# Designing a minibinder for a pentapeptide repeat protein

The surface covered by the binder is a set of strands and adjoining loops on a pentapeptide repeat-containing protein from Flavobacteriaceae. The binder is a 66-residue miniprotein with three helices. All structures and effects on binding described here are computed, and none has been tested by experiment.

Target sequence: MSDTFWIEQEFTKQDYSQTKLPKGDYENCRFVDCLFSKGFLDNQNFVECTFEGCDLTNTNISHTIFNDVTFERCKMVGLQFETCDQLLMSFKFVGCNLSVASFSGLNIPRTQFQDCKMHQVDFTETNLKQAKFSNCNLDNAIFENTDLEQADLVSAFNFNIDPSLNRTKKAKFSKDGLIGLLKKYDIVVT

Starting binder sequence: MEISEARELLRKFFKAAQKLYGTSSKEEKFAVLREFLKEFEEAAENNPAARKFAKQLREYIKDNEQ

This is the structural model for those sequences.
Amino acid sequence: MSDTFWIEQEFTKQDYSQTKLPKGDYENCRFVDCLFSKGFLDNQNFVECTFEGCDLTNTNISHTIFNDVTFERCKMVGLQFETCDQLLMSFKFVGCNLSVASFSGLNIPRTQFQDCKMHQVDFTETNLKQAKFSNCNLDNAIFENTDLEQADLVSAFNFNIDPSLNRTKKAKFSKDGLIGLLKKYDIVVT
Amino acid sequence: MEISEARELLRKFFKAAQKLYGTSSKEEKFAVLREFLKEFEEAAENNPAARKFAKQLREYIKDNEQ
């Protein structure tokens, strides 16, 4: 089975919800305003690619390689990133809706999330050492056995992180955000 | 337009890695990865992209080989 190489190509306003993106190696490609929702992006290789304004809701991403990929203003509800190939996995999220997505068990230190909606995102057993959550809504995000050593959560909000169940050594929090470490005690702060 | 040495090496790498999926032992997989790391490190001396990828691959092997 032969694969096709796509280099420095742009895919704009394509509907891949019913038609599968051709299997191939995508290098330095841009996907702009594409529809993938409930479709297939499994078994693909993306290197230095950008997804901008795409709808990836409940897209099958199993066994896909994401290396140095940027997602900008994407709808990524329900994505199961733990099903991806972890070979050189690296990505950045800017202005994305990652609600109900899962990163469970992944080794993704230094990952950047900027301006993201992350309601009910699953970070169970995730290595997020030195990760940064800039202006991210972590409402009901799951942090259990999560490594947040040296992570930056200064501008993150609505999180509930139990320090006894997570590694928070040298993690950065704002003073206003400290209540997010005490949620299990059901205290009132005014 | 000539494709840089680093880009050609990256394609060779991902093609080889894709063939390892589901068919190779952990030991065989990491042996192939270490061979590619050597190639990227040799290219890294004169190629910033190769240097970046060598660092990524080195860290991946360290984190996943146990």

Each design alters the template, meaning the best binder so far, and is compared with it. The first template is the starting binder, which has no reliable placement on the target.

## Helices 1 and 3 and the target's strands

What does Arg11Lys do in the binder's helix 1? Predicted binding is essentially unchanged. The substitution keeps a positive charge, and the binder lacks a dependable pose with either residue, so there are no contacts to compare. The template stays as it is.

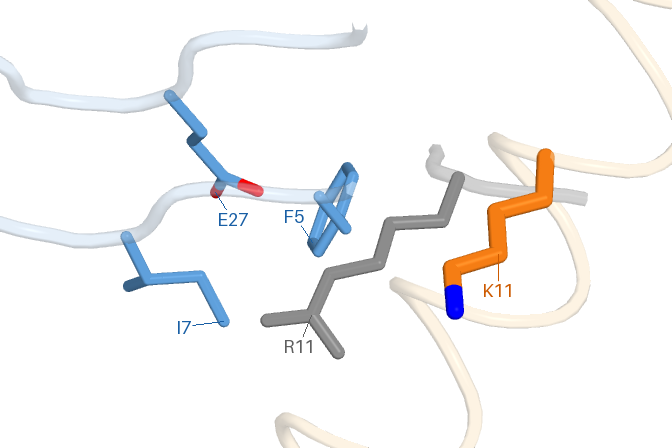
Arg11Lys near target Phe5, Ile7 and Glu27, with the old side chain gray, the new one orange and target residues blue. Only one of the repeated predictions is pictured each time, with dashes for its possible hydrogen bonds; the text follows the consensus of the predictions, so the two can differ.

Does the hydroxyl added by Phe53Tyr in helix 3 matter? Predicted binding is improved, and this design becomes the template. The binder now takes up a defined position, with Tyr53 lightly touching target Glu48 and Asn67. A hydroxyl plausibly suits these polar neighbors, though such faint contact does not fully explain the gain.

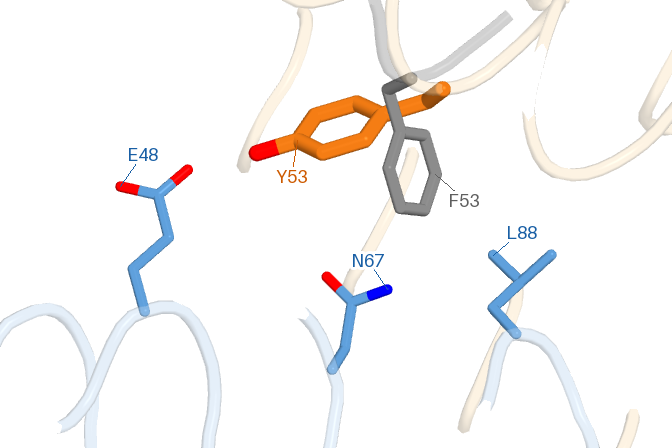
Phe53Tyr with target Glu48, Asn67 and Leu88.

How does helix 3 respond to Leu57Trp with Asp63Gln? Predicted binding is sharply reduced, and both are discarded. In the template, Leu57 rests on target Leu88, while Asp63 grazes target Asn107, Pro109 and Arg110. The new design cannot be placed reliably. Tryptophan may be too bulky beside Leu88, but the pair does not reveal which substitution is responsible.

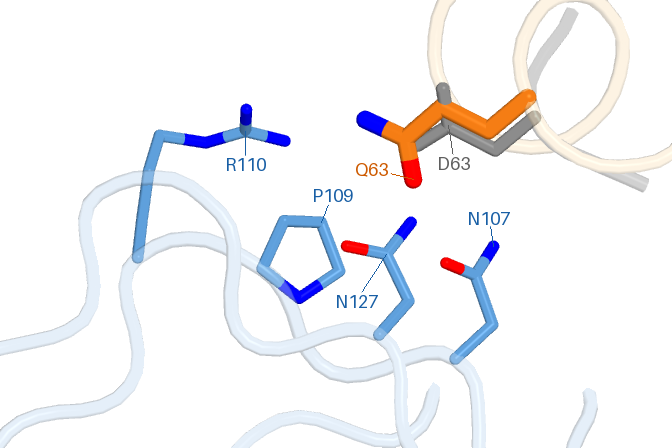
Asp63Gln, laid onto the earlier design's pose, with target Asn107, Pro109, Arg110 and Asn127.

What comes of pairing Arg7Tyr in helix 1 with Asn64Thr in helix 3? Predicted binding is about the same, so neither is kept. Arg7 forms salt bridges with target Glu27 and Glu48, whereas Tyr7 lies against both and hydrogen-bonds to Glu48. Binder Arg11 also gains contact with target Asp25, and position 64 only brushes target Asn107 with either residue. The new packing may offset the lost charge pairing.

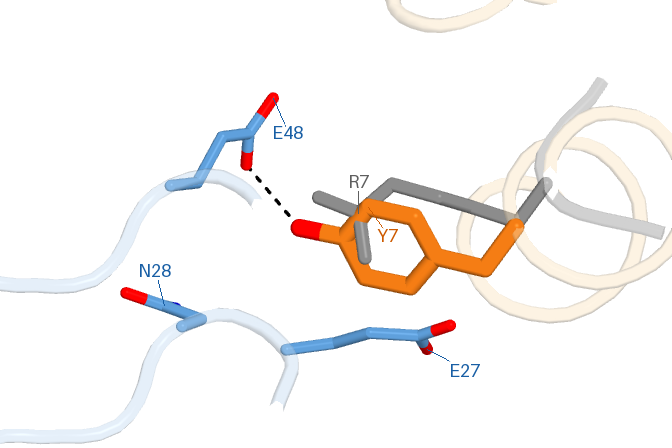
Arg7Tyr with target Glu27, Asn28 and Glu48.

## The loop around target Asn107 and the acidic patch

What happens with Asp63Tyr alone in helix 3? The design shows improved predicted binding and is the new template. Where aspartate barely reaches the target's loops, tyrosine packs against Asn107 and Asn127, probably because its ring offers more reach and a broad face for these amides. Binder Arg7 also gains a hydrogen bond to target Asn28 and contact with Val47. The improvement comes despite binder Lys55 approaching the similarly charged target Arg110.

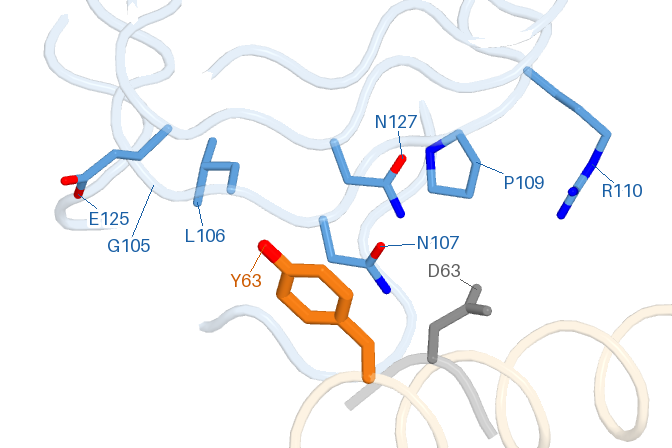
Asp63Tyr with target residues including Asn107, Pro109, Arg110 and Asn127.

How does Arg7Tyr fare by itself on this template? Predicted binding is reduced, and arginine stays. Tyr7 retains packing on target Glu27 and Val47 and both packs on and hydrogen-bonds to Glu48. However, it gives up arginine's salt bridges to these glutamates and its hydrogen bond to Asn28, while binder Tyr60 loses contact with target Gln86. In this setting, the ring seems not to repay those losses.

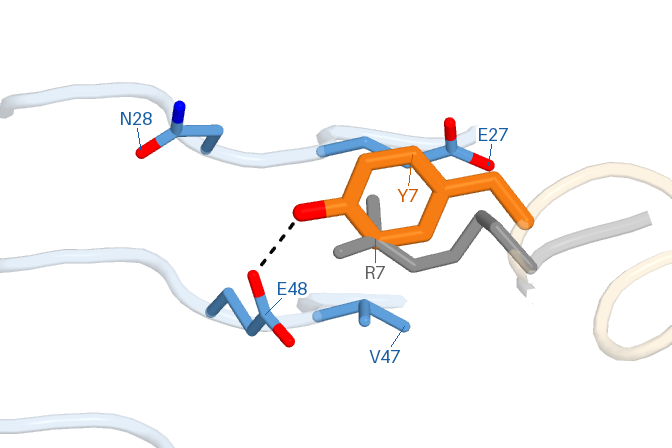
Arg7Tyr with target Glu27, Asn28, Val47 and Glu48.

## Around target Leu87 and Leu88

What follows from Arg11Lys in helix 1 plus Tyr60Phe in helix 3? Predicted binding is greatly reduced, leaving the template in place. Arg11 normally lies on target Phe5 and pairs with Glu27, and Tyr60 packs against target Gln86 and Leu87. After these modest chemical changes, no trustworthy pose remains. Either could be responsible, since the earlier neutral result for Arg11Lys comes from a binder with no defined pose to lose.

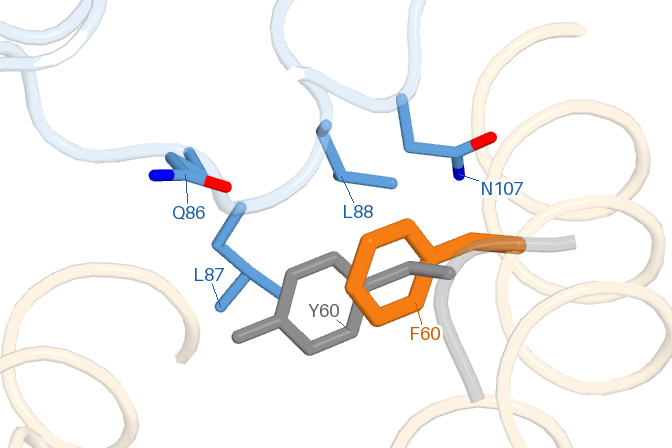
Tyr60Phe with target Gln86, Leu87, Leu88 and Asn107.

What is the effect of shortening a helix 3 side chain with Leu57Val? Predicted binding is improved, and valine is carried forward. Like leucine, it packs on target Leu88. The differences appear elsewhere: binder Phe13 gains contact with target Leu87 and binder Phe14 with target Asn67, although binder Tyr60 leaves target Gln86. The smaller residue may let helix 1 settle closer to the surface.

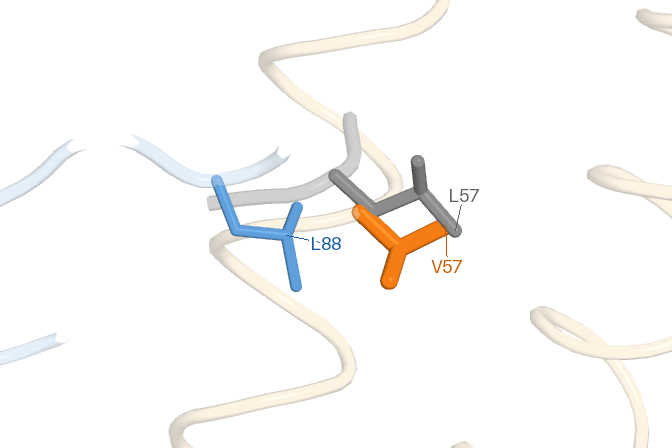
Leu57Val with target Leu88.

## Helix 2 and the region of target Val47 and Asp68

Does Lys38Ala in helix 2 make a difference? It leaves predicted binding practically unchanged and is not adopted. Neither lysine nor alanine makes lasting contact with the target, which probably explains the indifference.

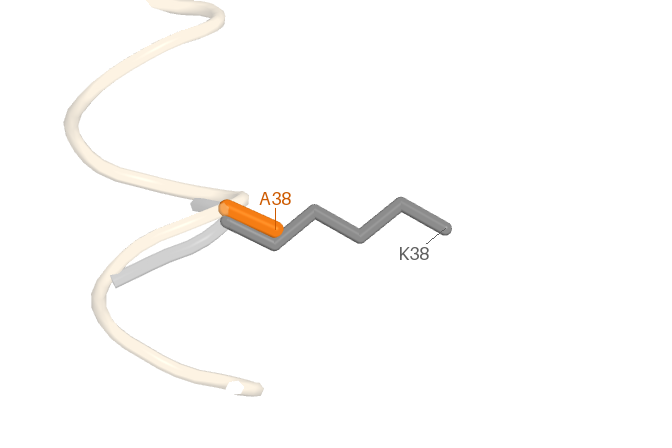
Lys38Ala, with no target residue near enough to draw.

What about Leu10Ala in helix 1 together with Lys52Arg in helix 3? A large reduction in predicted binding follows, and the pair is dropped. In the template, Leu10 packs on target Val47, while Lys52 forms salt bridges with target Glu48 and Asp68 and rests against the latter. The altered binder has no reliable pose. Alanine removes hydrophobic bulk and arginine reshapes the charged tip, but their effects cannot be separated here.

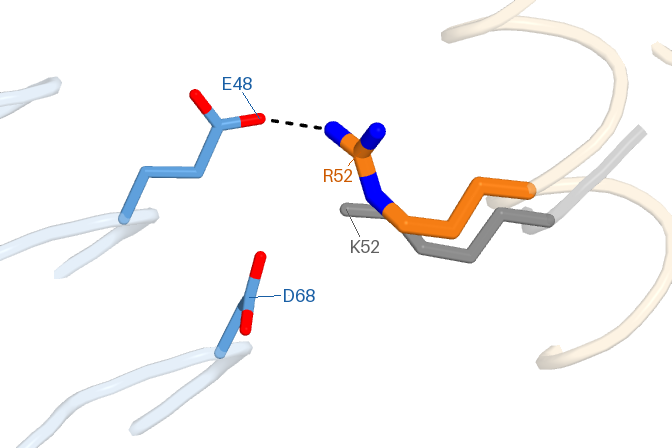
Lys52Arg with target Glu48 and Asp68.

What does reversing a helix 2 charge with Glu42Lys do? Predicted binding is again about the same, and the template stands. Position 42 has no persistent contact with the target in either form, so its charge appears to matter little.

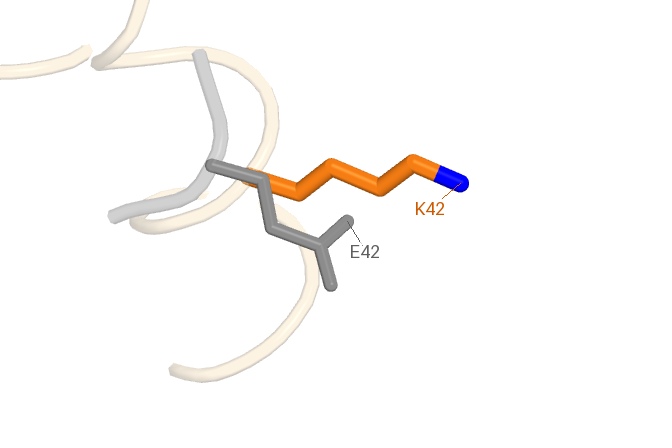
Glu42Lys, with no target residue near enough to draw.

## The binder's loop and the ends of its helices

How does Tyr21Trp behave in the loop after helix 1? Predicted binding is strongly reduced, so tyrosine remains. Tyr21 both packs on and hydrogen-bonds to target Asp85, which tryptophan scarcely touches. Binder Gln18 gains a hydrogen bond to target Asn45 and contact with Ile65, and binder Lys55 moves away from target Arg110, but these shifts do not compensate. Tyrosine's shape and hydroxyl seem well matched to the aspartate.

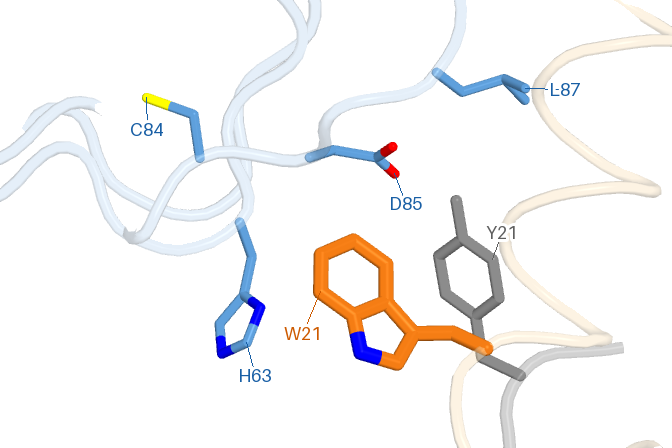
Tyr21Trp with target His63, Cys84, Asp85 and Leu87.

What results from Ser4Ala in helix 1 with Lys62Glu in helix 3? This design has improved predicted binding and takes over as the template. Neither position makes steady contact with the target before or after, and binder Ala17 even loses its packing on target Leu87. The contacts do not explain the gain. Helix stability or overall charge may contribute, but neither substitution can be credited alone.

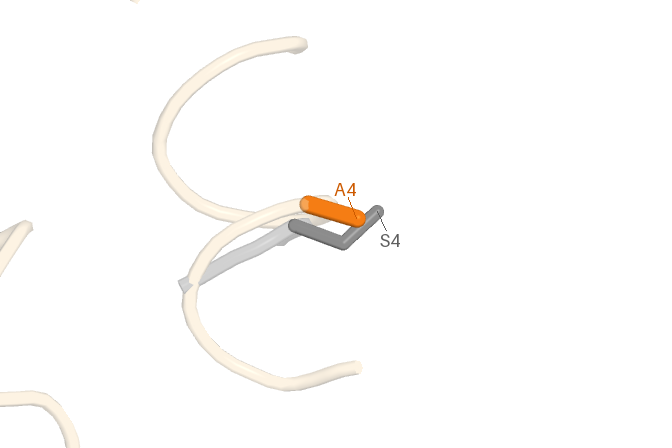
Ser4Ala, with no target residue near enough to draw.

What happens when helix 3 carries both Tyr53Glu and Tyr63Trp? Predicted binding is heavily reduced, and both tyrosines are retained. Tyr53 hydrogen-bonds to target Glu48, whereas Glu53 puts a negative charge beside it. Trp63 keeps tyrosine's packing on target Asn107 and adds Asn127.

Elsewhere, binder Arg7 gains a salt bridge to target Glu27, and binder Arg11 meets target Phe5. However, binder Leu10 leaves target Val47, and binder Gln18 and Tyr21 lose their hydrogen bonds to target Asp85. Repulsion at Glu48 is a plausible cause, though tryptophan may share the blame.

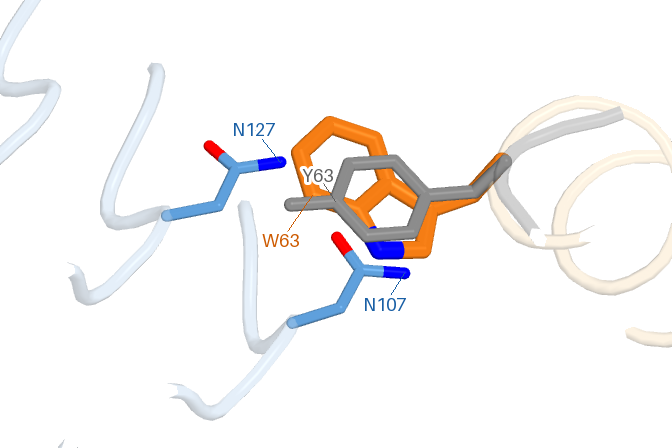
Tyr63Trp with target Asn107 and Asn127.

## Along helix 1 and the flank of helix 3

How does Arg7Tyr fare alongside Ile3Lys in helix 1? Predicted binding is improved, and both enter the template. Ile3 only skims target Glu48, but Lys3 forms a salt bridge with it. Arg7 gives up its own bridge to Glu48 and its contact with target Asn28. In its place, Tyr7 spreads over target Ile7, Glu27, Val47 and Glu48, hydrogen-bonding to the last. Binder Arg11 gains contact with target Phe5, and binder Phe14 shifts from target Asn67 to Asn45 and Val47.

Lysine may take over the charge pairing, leaving tyrosine free to pack. That would fit the mixed results for Arg7Tyr, but the template has also changed, and Ile3Lys is never tested alone.

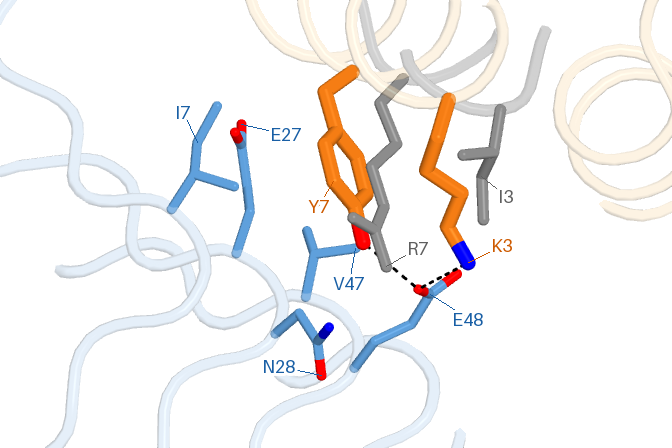
Arg7Tyr and Ile3Lys with target Ile7, Glu27, Asn28, Val47 and Glu48.

Do Arg51Lys in helix 3 and Gln66Asn at the binder's tail have an effect? Predicted binding is virtually unchanged, and neither is taken up. Both preserve the side chain's general chemistry, at positions that make no sustained contact with the target.

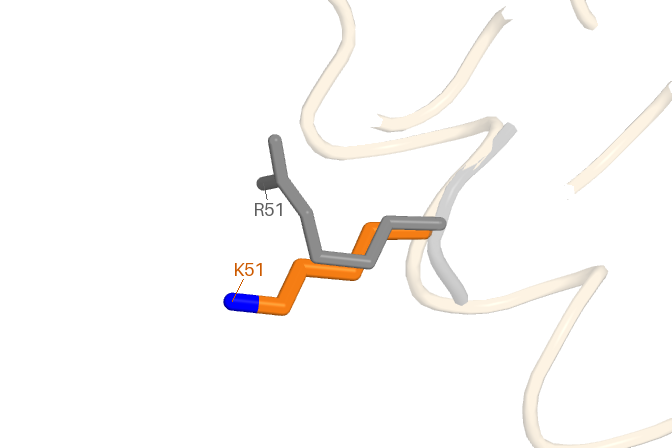
Arg51Lys, with no target residue near enough to draw.

What does Lys19Tyr do late in helix 1? The result is reduced predicted binding, so lysine stays. Lys19 has no steady partner, while Tyr19 packs on target Met1. At the same time, binder Gln18 loses its hydrogen bond to target Asp85, suggesting that the new contact comes at the expense of a more useful one.

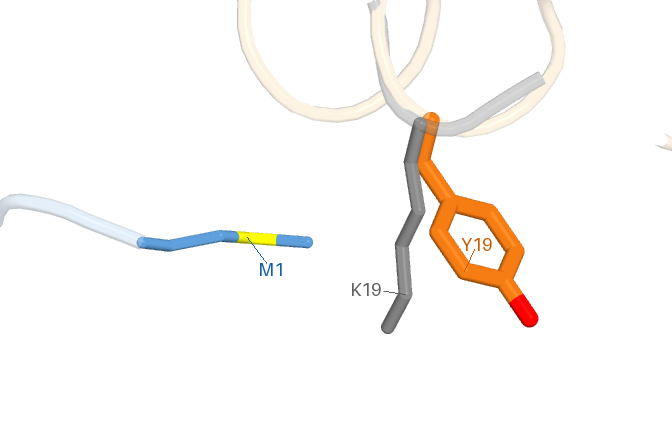
Lys19Tyr with target Met1.

## The complete interface

The best design overall carries Ile3Lys, Ser4Ala, Arg7Tyr, Phe53Tyr, Leu57Val, Lys62Glu and Asp63Tyr. Its predicted binding is greatly improved over the start, and its interface is modeled with confidence.

Final binder sequence: MEKAEAYELLRKFFKAAQKLYGTSSKEEKFAVLREFLKEFEEAAENNPAARKYAKQVREYIEYNEQ

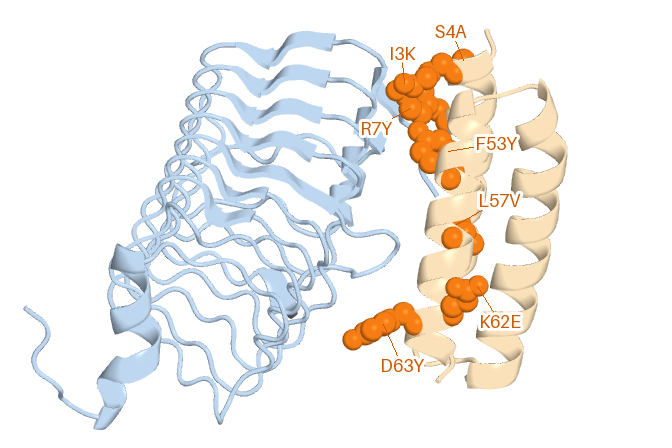
The final complex, with the target pale blue, the binder pale orange and side chains that differ from the start as orange spheres.

The predictions favor hydrophobic cover for target Val47, Ile65, Leu87 and Leu88, shared among binder Leu10, Phe13, Phe14, Ala17, Val57 and Tyr60. At position 57, compact valine is preferred to leucine.

Around this center, they favor complementary charges. Binder Lys3 and Lys52 pair with target Glu48, and Lys52 also reaches Asp68. Binder Arg11 pairs with target Glu27, Lys15 with target Asp3, and Glu59 with target Arg110.

Tyrosine suits the polar surfaces in these models: binder Tyr53 at target Glu48, Tyr21 at target Asp85, and Tyr63 at target Asn107. Binder Tyr7 is favored only in the design that also has Lys3. Binder Gln18 adds hydrogen bonding to target Asp85, and Gln56 to target Asn67 and Asp68.

The predictions argue against tryptophan at binder position 21 and tyrosine at 19, both of which disturb bonding to target Asp85. With less certainty, because the evidence comes from paired substitutions, they also discourage a bulky residue at 57, a truncated one at 10, and a negative charge facing target Glu48.